Client: The binder covers a strand edge and neighbouring helix on my target, a CASTOR ACT domain-containing protein from Harpellales.

Target: MELWVIRVDRSVGFSVGSELSPLLEKLDFYNFTLTSNEQSLVIGSKRKSDLESVETAISSALSNLKTGSQGIAKDELFKVERGWNGLVVNGQLDFGLVGILAHISGILAAQKISIFAISTYDTDYILLKEDNMEKAIEKLIEAKISVE

Starting minibinder, 82 residues: MLRIIGPGTVVFRATEREIERVERQVRRDYPGDRRARSRLLGRDAREAAARDPDADIPYLVNFPPDVDPDEARAALRRYLAQ

This is the structural model for those sequences.
Amino acid sequence: MELWVIRVDRSVGFSVGSELSPLLEKLDFYNFTLTSNEQSLVIGSKRKSDLESVETAISSALSNLKTGSQGIAKDELFKVERGWNGLVVNGQLDFGLVGILAHISGILAAQKISIFAISTYDTDYILLKEDNMEKAIEKLIEAKISVE
Amino acid sequence: MLRIIGPGTVVFRATEREIERVERQVRRDYPGDRRARSRLLGRDAREAAARDPDADIPYLVNFPPDVDPDEARAALRRYLAQ
């Protein structure tokens, strides 16, 4: 699936998770974090048009706030980063591999590869820029971690 | 342990003979502007294959970015089964 990483500023006055719920439900993957400072959204789909629909909906919602947002540049309110890829821990954690996320991130940090990590109840998602994928995979395999 | 979830890149393990067979089929099915790129992974992969021709070695294929990883894996499974 194609992956995009999105930031929406908190000051926009609406929740992306609430406003875009029908669009988000069509995705193969989304992760939404809302704090007092930001709205962090990761979206994934086999259909790029579904990702584009989310982006368009956010842009449209921001356009409706023109008078309220004049003191803040539009590109500071909403940022989309494309060209992400990722790895998932295969569905279940091995009881013998305590700290799997720390181990993987340590290997990648030694290569100066930045990651975006999402931990769920069942597993960990490790996102990285697509330009780093081949080097990351190679170093993980050299460290005896299976990748498929 | 780890599964690639983003577009285009797949890793599998096979013998050197199987990899050569897969490479021919990948070139057949992904020509020109849709050309898939491939390479052995790991510093010692060729040395391991030379010592044991039946050893499975890690191999990477970069499919076009519009190819879903599940579709790519299904293609590689078919190529390996031939």

Consultant: Every binding verdict here rests on a prediction, and the structures too are computed, not measured. Each design is compared with the incumbent, the best so far.

Client: Binder Gly6 hydrogen-bonds to target Asn85, and Pro58 touches target Ile141. Will Gly6Ala+Pro58Val let the binder engage more strongly?

Consultant: No, less strongly, by prediction. Val58 keeps its contact, but Ala6 touches Asn85 without the backbone bond, and binder Ile4 loses some packing. A methyl may crowd this loop.

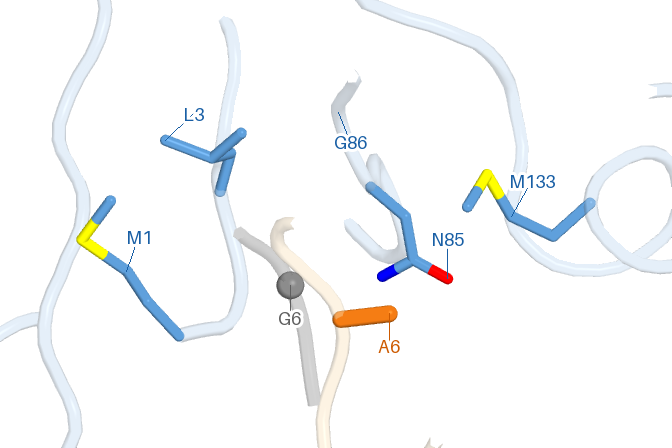
Gly6Ala near target Asn85 and Gly86, with the old side chain gray, the new orange and target residues blue. Dashes in these pictures mark polar contacts in a single prediction; the text goes by what most predictions agree on, which may be fewer bonds.

Client: Binder Arg3 pairs with target Val88's backbone, and Ile4 lies against target Leu87, Met133, Ile137 and Val147. What happens with Arg3Ser+Ile4Thr?

Consultant: Predicted binding is roughly unchanged, so the incumbent stays. Backbone pairing survives, and Ser3's hydrogen bonds to target Asn90 and Glu148 may offset Thr4's reduced packing.

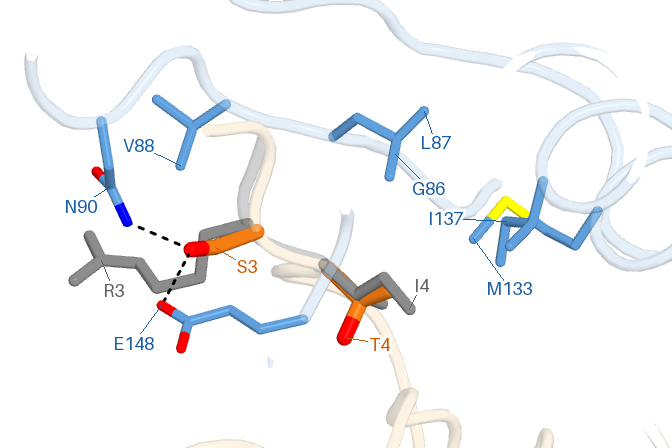
Arg3Ser+Ile4Thr beside target Asn90, Met133 and Glu148.

Client: Binder Leu41 touches target Ile141, while Asp44 has no steady partner. Is Leu41Ala+Asp44Glu a gain-of-affinity change?

Consultant: Yes, predicted affinity improves, making this the incumbent. Ala41 only grazes the target, but Glu44 forms a salt bridge with target Lys144. Its extra reach may be what helps, though neither replacement appears alone.

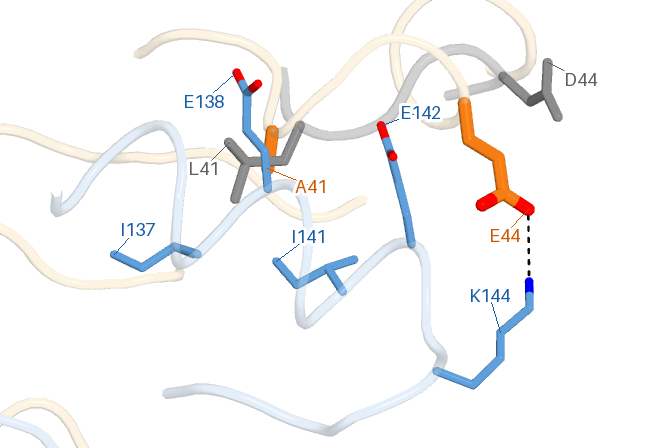
Leu41Ala+Asp44Glu near target Ile141 and Lys144.

Client: Binder Thr9 and Pro65 make no lasting contact. Will Thr9Ile+Pro65Arg strengthen engagement?

Consultant: Yes, in the model, and both carry forward. Ile9 rests against target Glu134, and Arg65 forms a salt bridge with target Glu130. Added packing and a positive charge both plausibly suit this acidic helix.

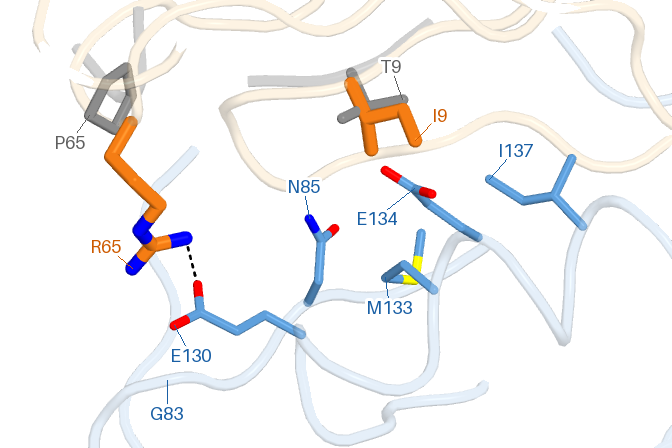
Thr9Ile+Pro65Arg near target Glu130 and Glu134.

Client: What happens with Gly6Ala+Arg65Gln, at the binder residues bonded to target Asn85 and Glu130?

Consultant: Predicted binding gets much weaker. Ala6 again lacks the backbone bond, and neutral Gln65 hardly reaches Glu130. Both losses probably count.

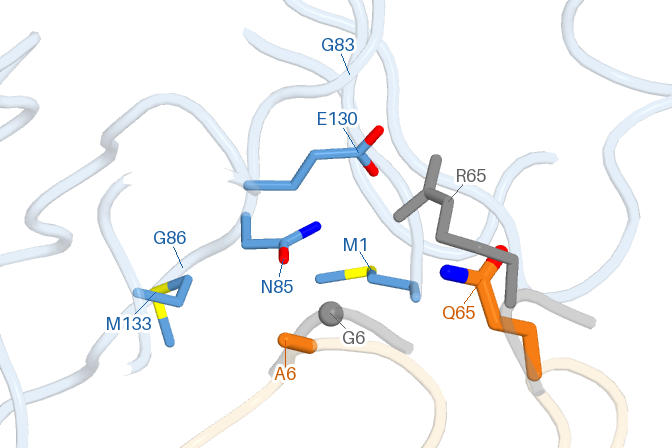
Gly6Ala+Arg65Gln near target Asn85 and Glu130.

Client: Binder Ile5 nestles among target Met1, Leu3, Gly86, Val88 and Tyr125, and Asn62 hydrogen-bonds to target Glu134. Does Ile5Leu+Asn62Ser gain affinity?

Consultant: No, it reduces predicted affinity. Leu5 trades target Leu3 for Leu87, and Ser62 has no steady partner. Altered branching or shorter reach could be responsible.

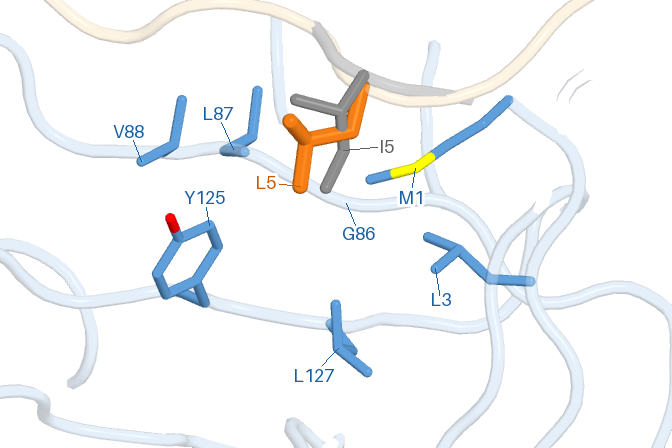
Ile5Leu among target Leu3, Leu87 and Val88.

Client: Binder Leu2 sits among target Leu87, Val89, Ile104, Leu140 and Ile145, while Pro69 brushes target Met1. Will Leu2Thr+Pro69Asp engage more strongly?

Consultant: No, far less strongly by prediction, and the binder cannot be placed reliably. Small, polar threonine probably suits that hydrophobic pocket poorly, though Asp69 may contribute.

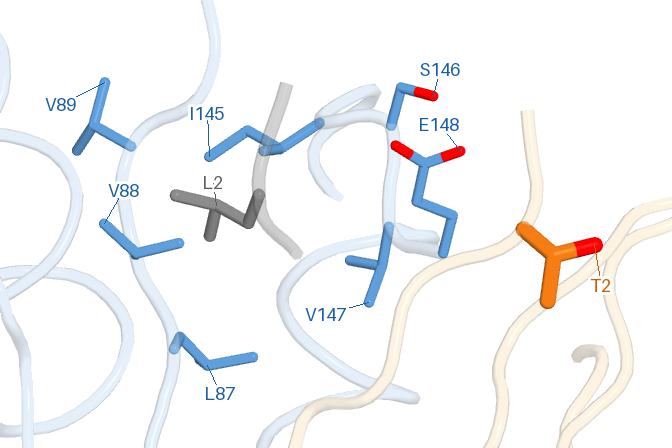
Leu2Thr overlaid near target Leu87, Val89 and Ile145.

Client: Binder Asp68 hydrogen-bonds to target Met1's backbone and touches target Lys46. What happens if we change it and the pocket leucine, with Leu2Val+Asp68Ala?

Consultant: Modelled binding weakens sharply. Val2 reaches only Leu87 and Ile145 in the pocket, Ala68 loses its partners, and binder Asp70's salt bridge to Lys46 goes. Both sites may matter.

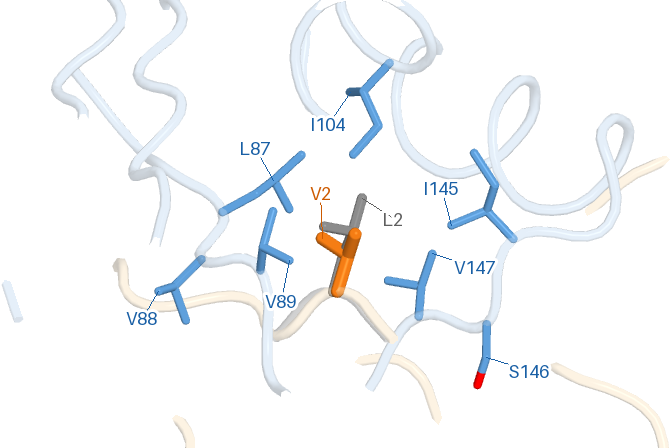
Leu2Val near target Leu87, Val89 and Ile104.

Client: Binder Ala41 skims target Glu138 and Ile141, and Asp68 meets target Met1 and Lys46. Is Ala41Val+Asp68Asn a gain?

Consultant: No, predicted affinity is about unchanged, and the incumbent stands. Val41 packs against target Ile137, Glu138 and Ile141, while Asn68 makes only glancing contact and binder Asp70 loses its bridge. The effects may cancel.

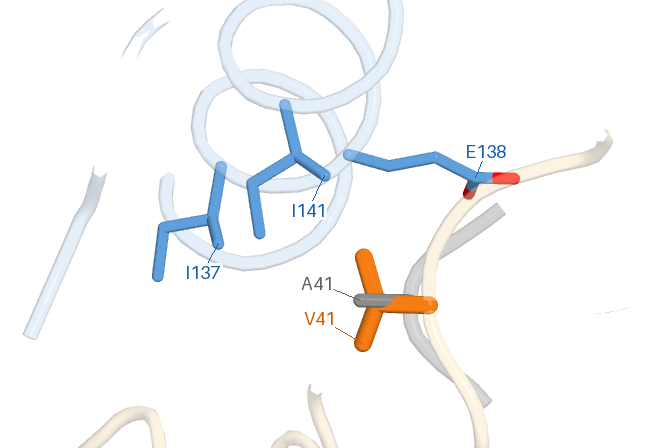
Ala41Val beside target Ile137, Glu138 and Ile141.

Client: Binder Ile5 bonds to the backbone of target Met1 and Gly86, and Arg73 to that of target Glu148. Will Ile5Thr+Arg73Lys strengthen engagement?

Consultant: No, the predicted loss is large. The binder sits differently, with Thr5 pairing with target Ser146 and Lys73 forming a salt bridge with Glu148. Ile5's hydrophobic packing may help hold the original arrangement.

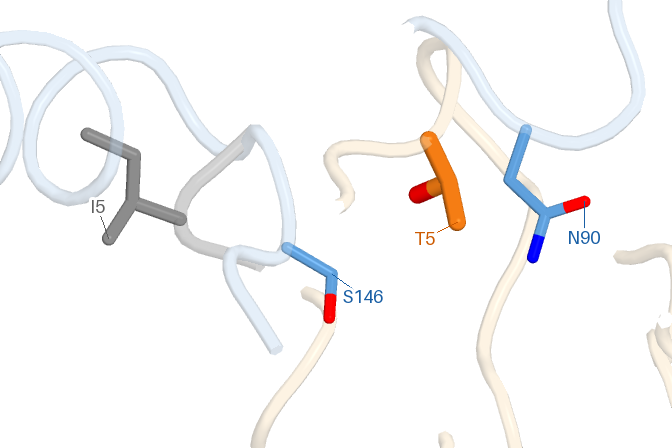
Ile5Thr near target Asn90 and Ser146, with the two binders superimposed.

Client: Back to binder Leu2 in its pocket and Asp68 by target Met1 and Lys46. What happens with Leu2Ala+Asp68Tyr?

Consultant: Predicted binding gets weaker. Ala2 keeps its backbone bonds but packs only against target Leu87. Tyr68 lies against Met1 and Lys46 and bonds to the backbone of target Glu2 and Ser45, perhaps explaining why this costs less than Leu2Val+Asp68Ala.

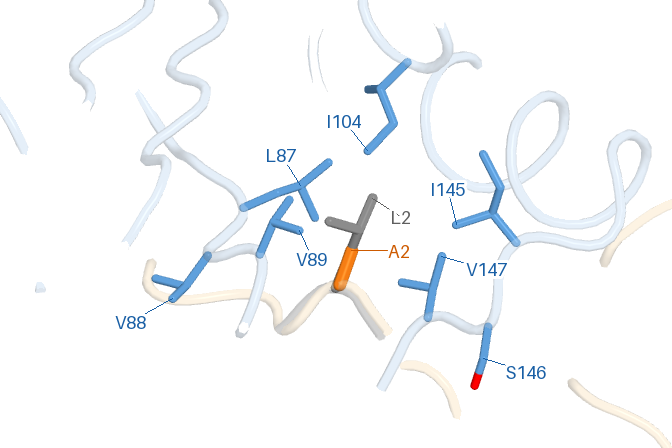
Leu2Ala near target Leu87, Val89 and Ile145.

Client: Binder Val11 touches target Ile141, Val147 and Glu148, and Ile5 sits by target Leu3. Does Ile5Leu+Val11Leu gain affinity?

Consultant: No, predicted affinity falls steeply. Leu11 keeps the same partners and Leu5 again trades Leu3 for Leu87, while binder Asp68 and Asp70 lose polar bonds. These shifts don't clearly explain so large a drop.

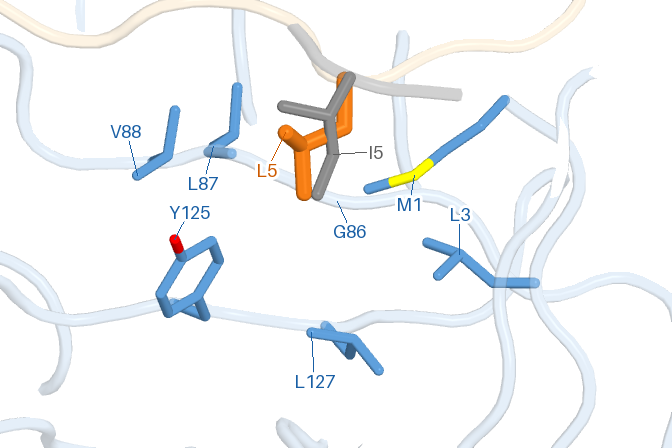
Ile5Leu among target Met1, Leu3 and Tyr125.

Client: Will Ile5Asp+Arg65Pro, at the binder's hydrophobic contact with target Val88 and its bridge to target Glu130, strengthen engagement?

Consultant: No, predicted engagement is far weaker, with no dependable placement. Burying a charge is probably costly, and proline cannot form the bridge.

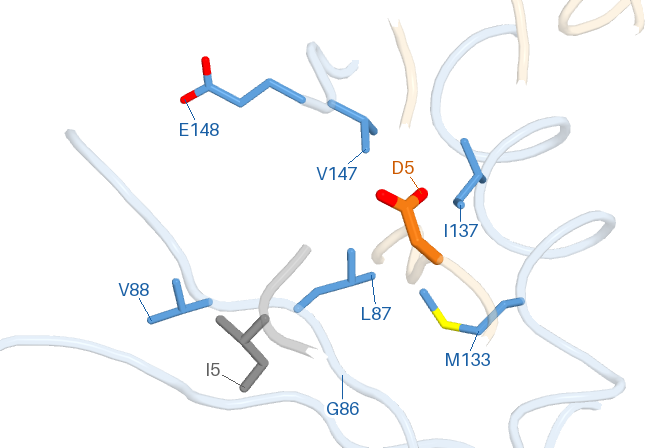
Ile5Asp overlaid near target Gly86, Leu87 and Val88.

Client: Binder Val26 and Asp33 have no steady contact with the target. What happens with Val26Leu+Asp33Asn?

Consultant: Predicted binding improves, giving a new incumbent. Neither new residue engages the target, though binder Leu60 now touches target Glu138. The contacts offer little explanation; the effect may act through the binder's fold.

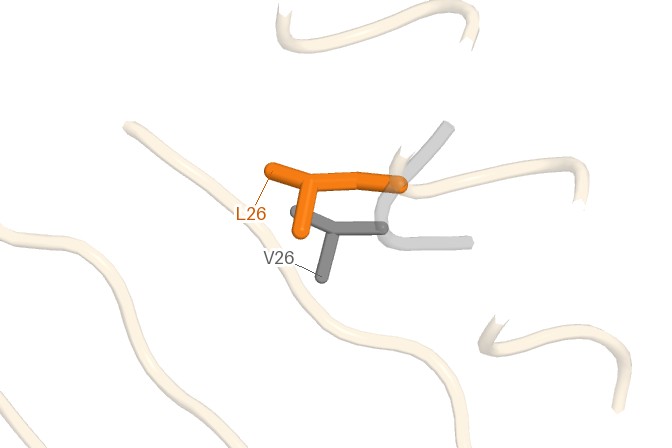
Val26Leu, with no target residue near enough to draw.

Client: Binder Ile4 packs against target Leu87, Met133, Ile137 and Val147, and Ala41 skims target Glu138 and Ile141. Is Ile4Gly+Ala41Leu a gain?

Consultant: No, it reduces predicted affinity. Gly4 keeps only its backbone bond to target Glu148, binder Ile9 loses packing, and Leu41 touches Glu138. Removing the side chain at 4 probably leaves a gap.

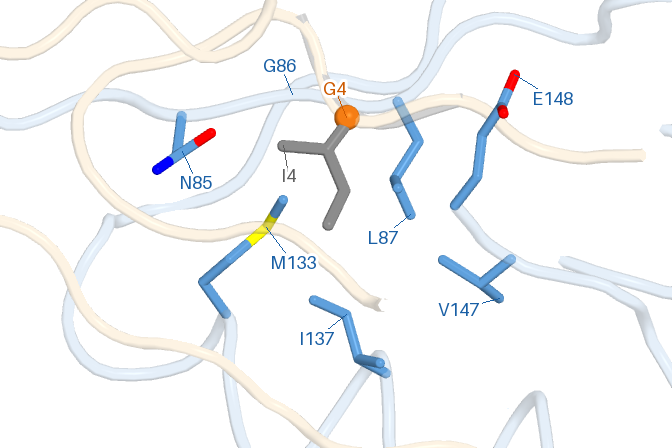
Ile4Gly near target Leu87, Met133 and Ile137.

Client: Binder Arg39 forms salt bridges with target Glu134 and Glu138, and Arg65 with target Glu130. Will Arg39Gln+Arg65Gln engage more strongly?

Consultant: No, much less strongly in the model. Gln39 has no stable partner and Gln65 scarcely meets Glu130. The acidic helix seems to favor positive charge, though the two shares can't be separated.

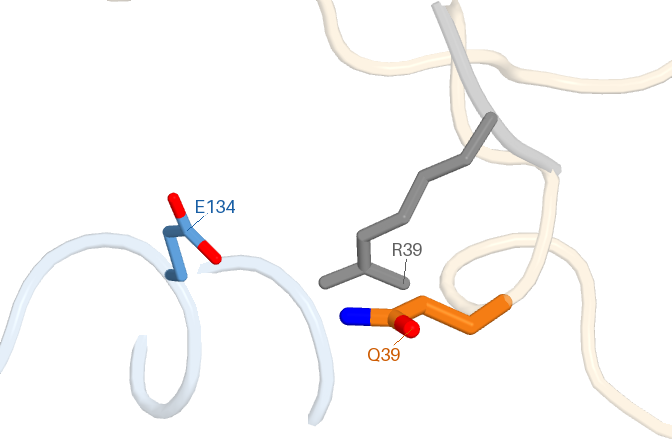
Arg39Gln near target Glu134, with the two binders superimposed.

Client: What happens with Leu2Tyr+Ala41Leu, at the binder's pocket leucine and its light contact with target Ile141?

Consultant: Predicted binding gets far weaker, and no trustworthy pose emerges. Tyrosine is probably too bulky or polar for the pocket; Leu41 is a less likely cause, since earlier designs dock with it.

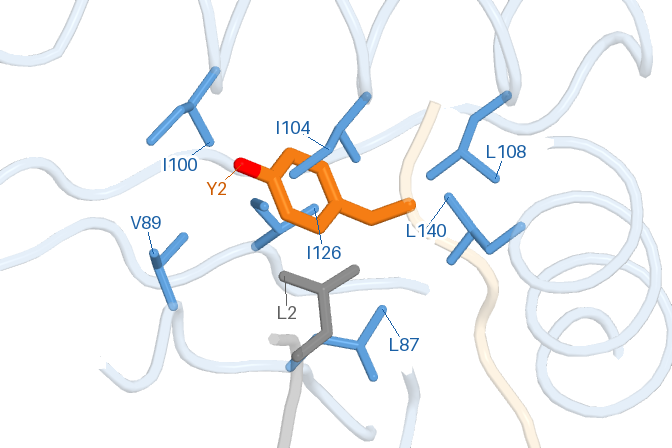
Leu2Tyr overlaid among target Leu87, Ile104 and Leu140.

Client: Which design comes out best?

Consultant: The one with Thr9Ile+Val26Leu+Asp33Asn+Leu41Ala+Asp44Glu+Pro65Arg. It is predicted to bind far better than the start, with a confidently modelled interface.

Final sequence: MLRIIGPGIVVFRATEREIERVERQLRRDYPGNRRARSRLAGREAREAAARDPDADIPYLVNFPRDVDPDEARAALRRYLAQ

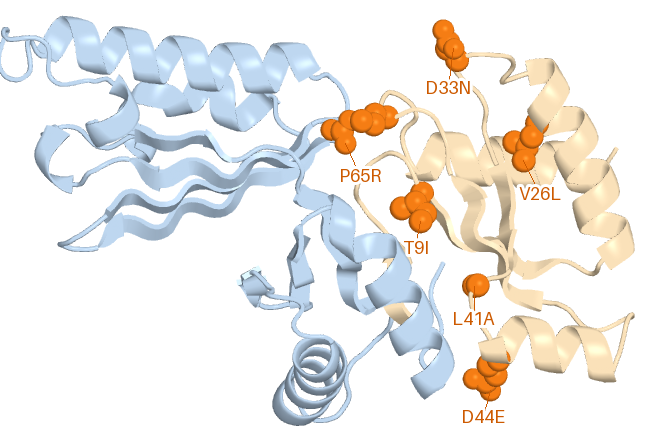
The final complex, with the target pale blue, the binder pale orange and side chains changed from the start as orange spheres.

Client: So what does this target want from a binder?

Consultant: The predictions favor an opening strand that pairs with the target's backbone on both sides, along Gly86 to Asn90 and Ser146 to Glu148. They favor leucine at binder position 2 for the hydrophobic pocket, isoleucine at 5 against target Leu3 and Val88, and glycine at 6 beside target Asn85. Position 4 appears to need a side chain, though threonine is tolerated alongside Ser3.

Around that core, they favor hydrophobic packing from binder Ile9 and Val11, and complementary charges: binder Arg39 and Arg65 facing the target's acidic helix, Glu44 facing target Lys144, and Asp70 facing target Lys46. Positions 41 and 68 look more adaptable.

They argue against shrinking or enlarging Leu2, making position 5 polar or even leucine, adding a methyl at 6, and neutralizing those arginines. Because the replacements come in pairs, each single-position preference remains an inference.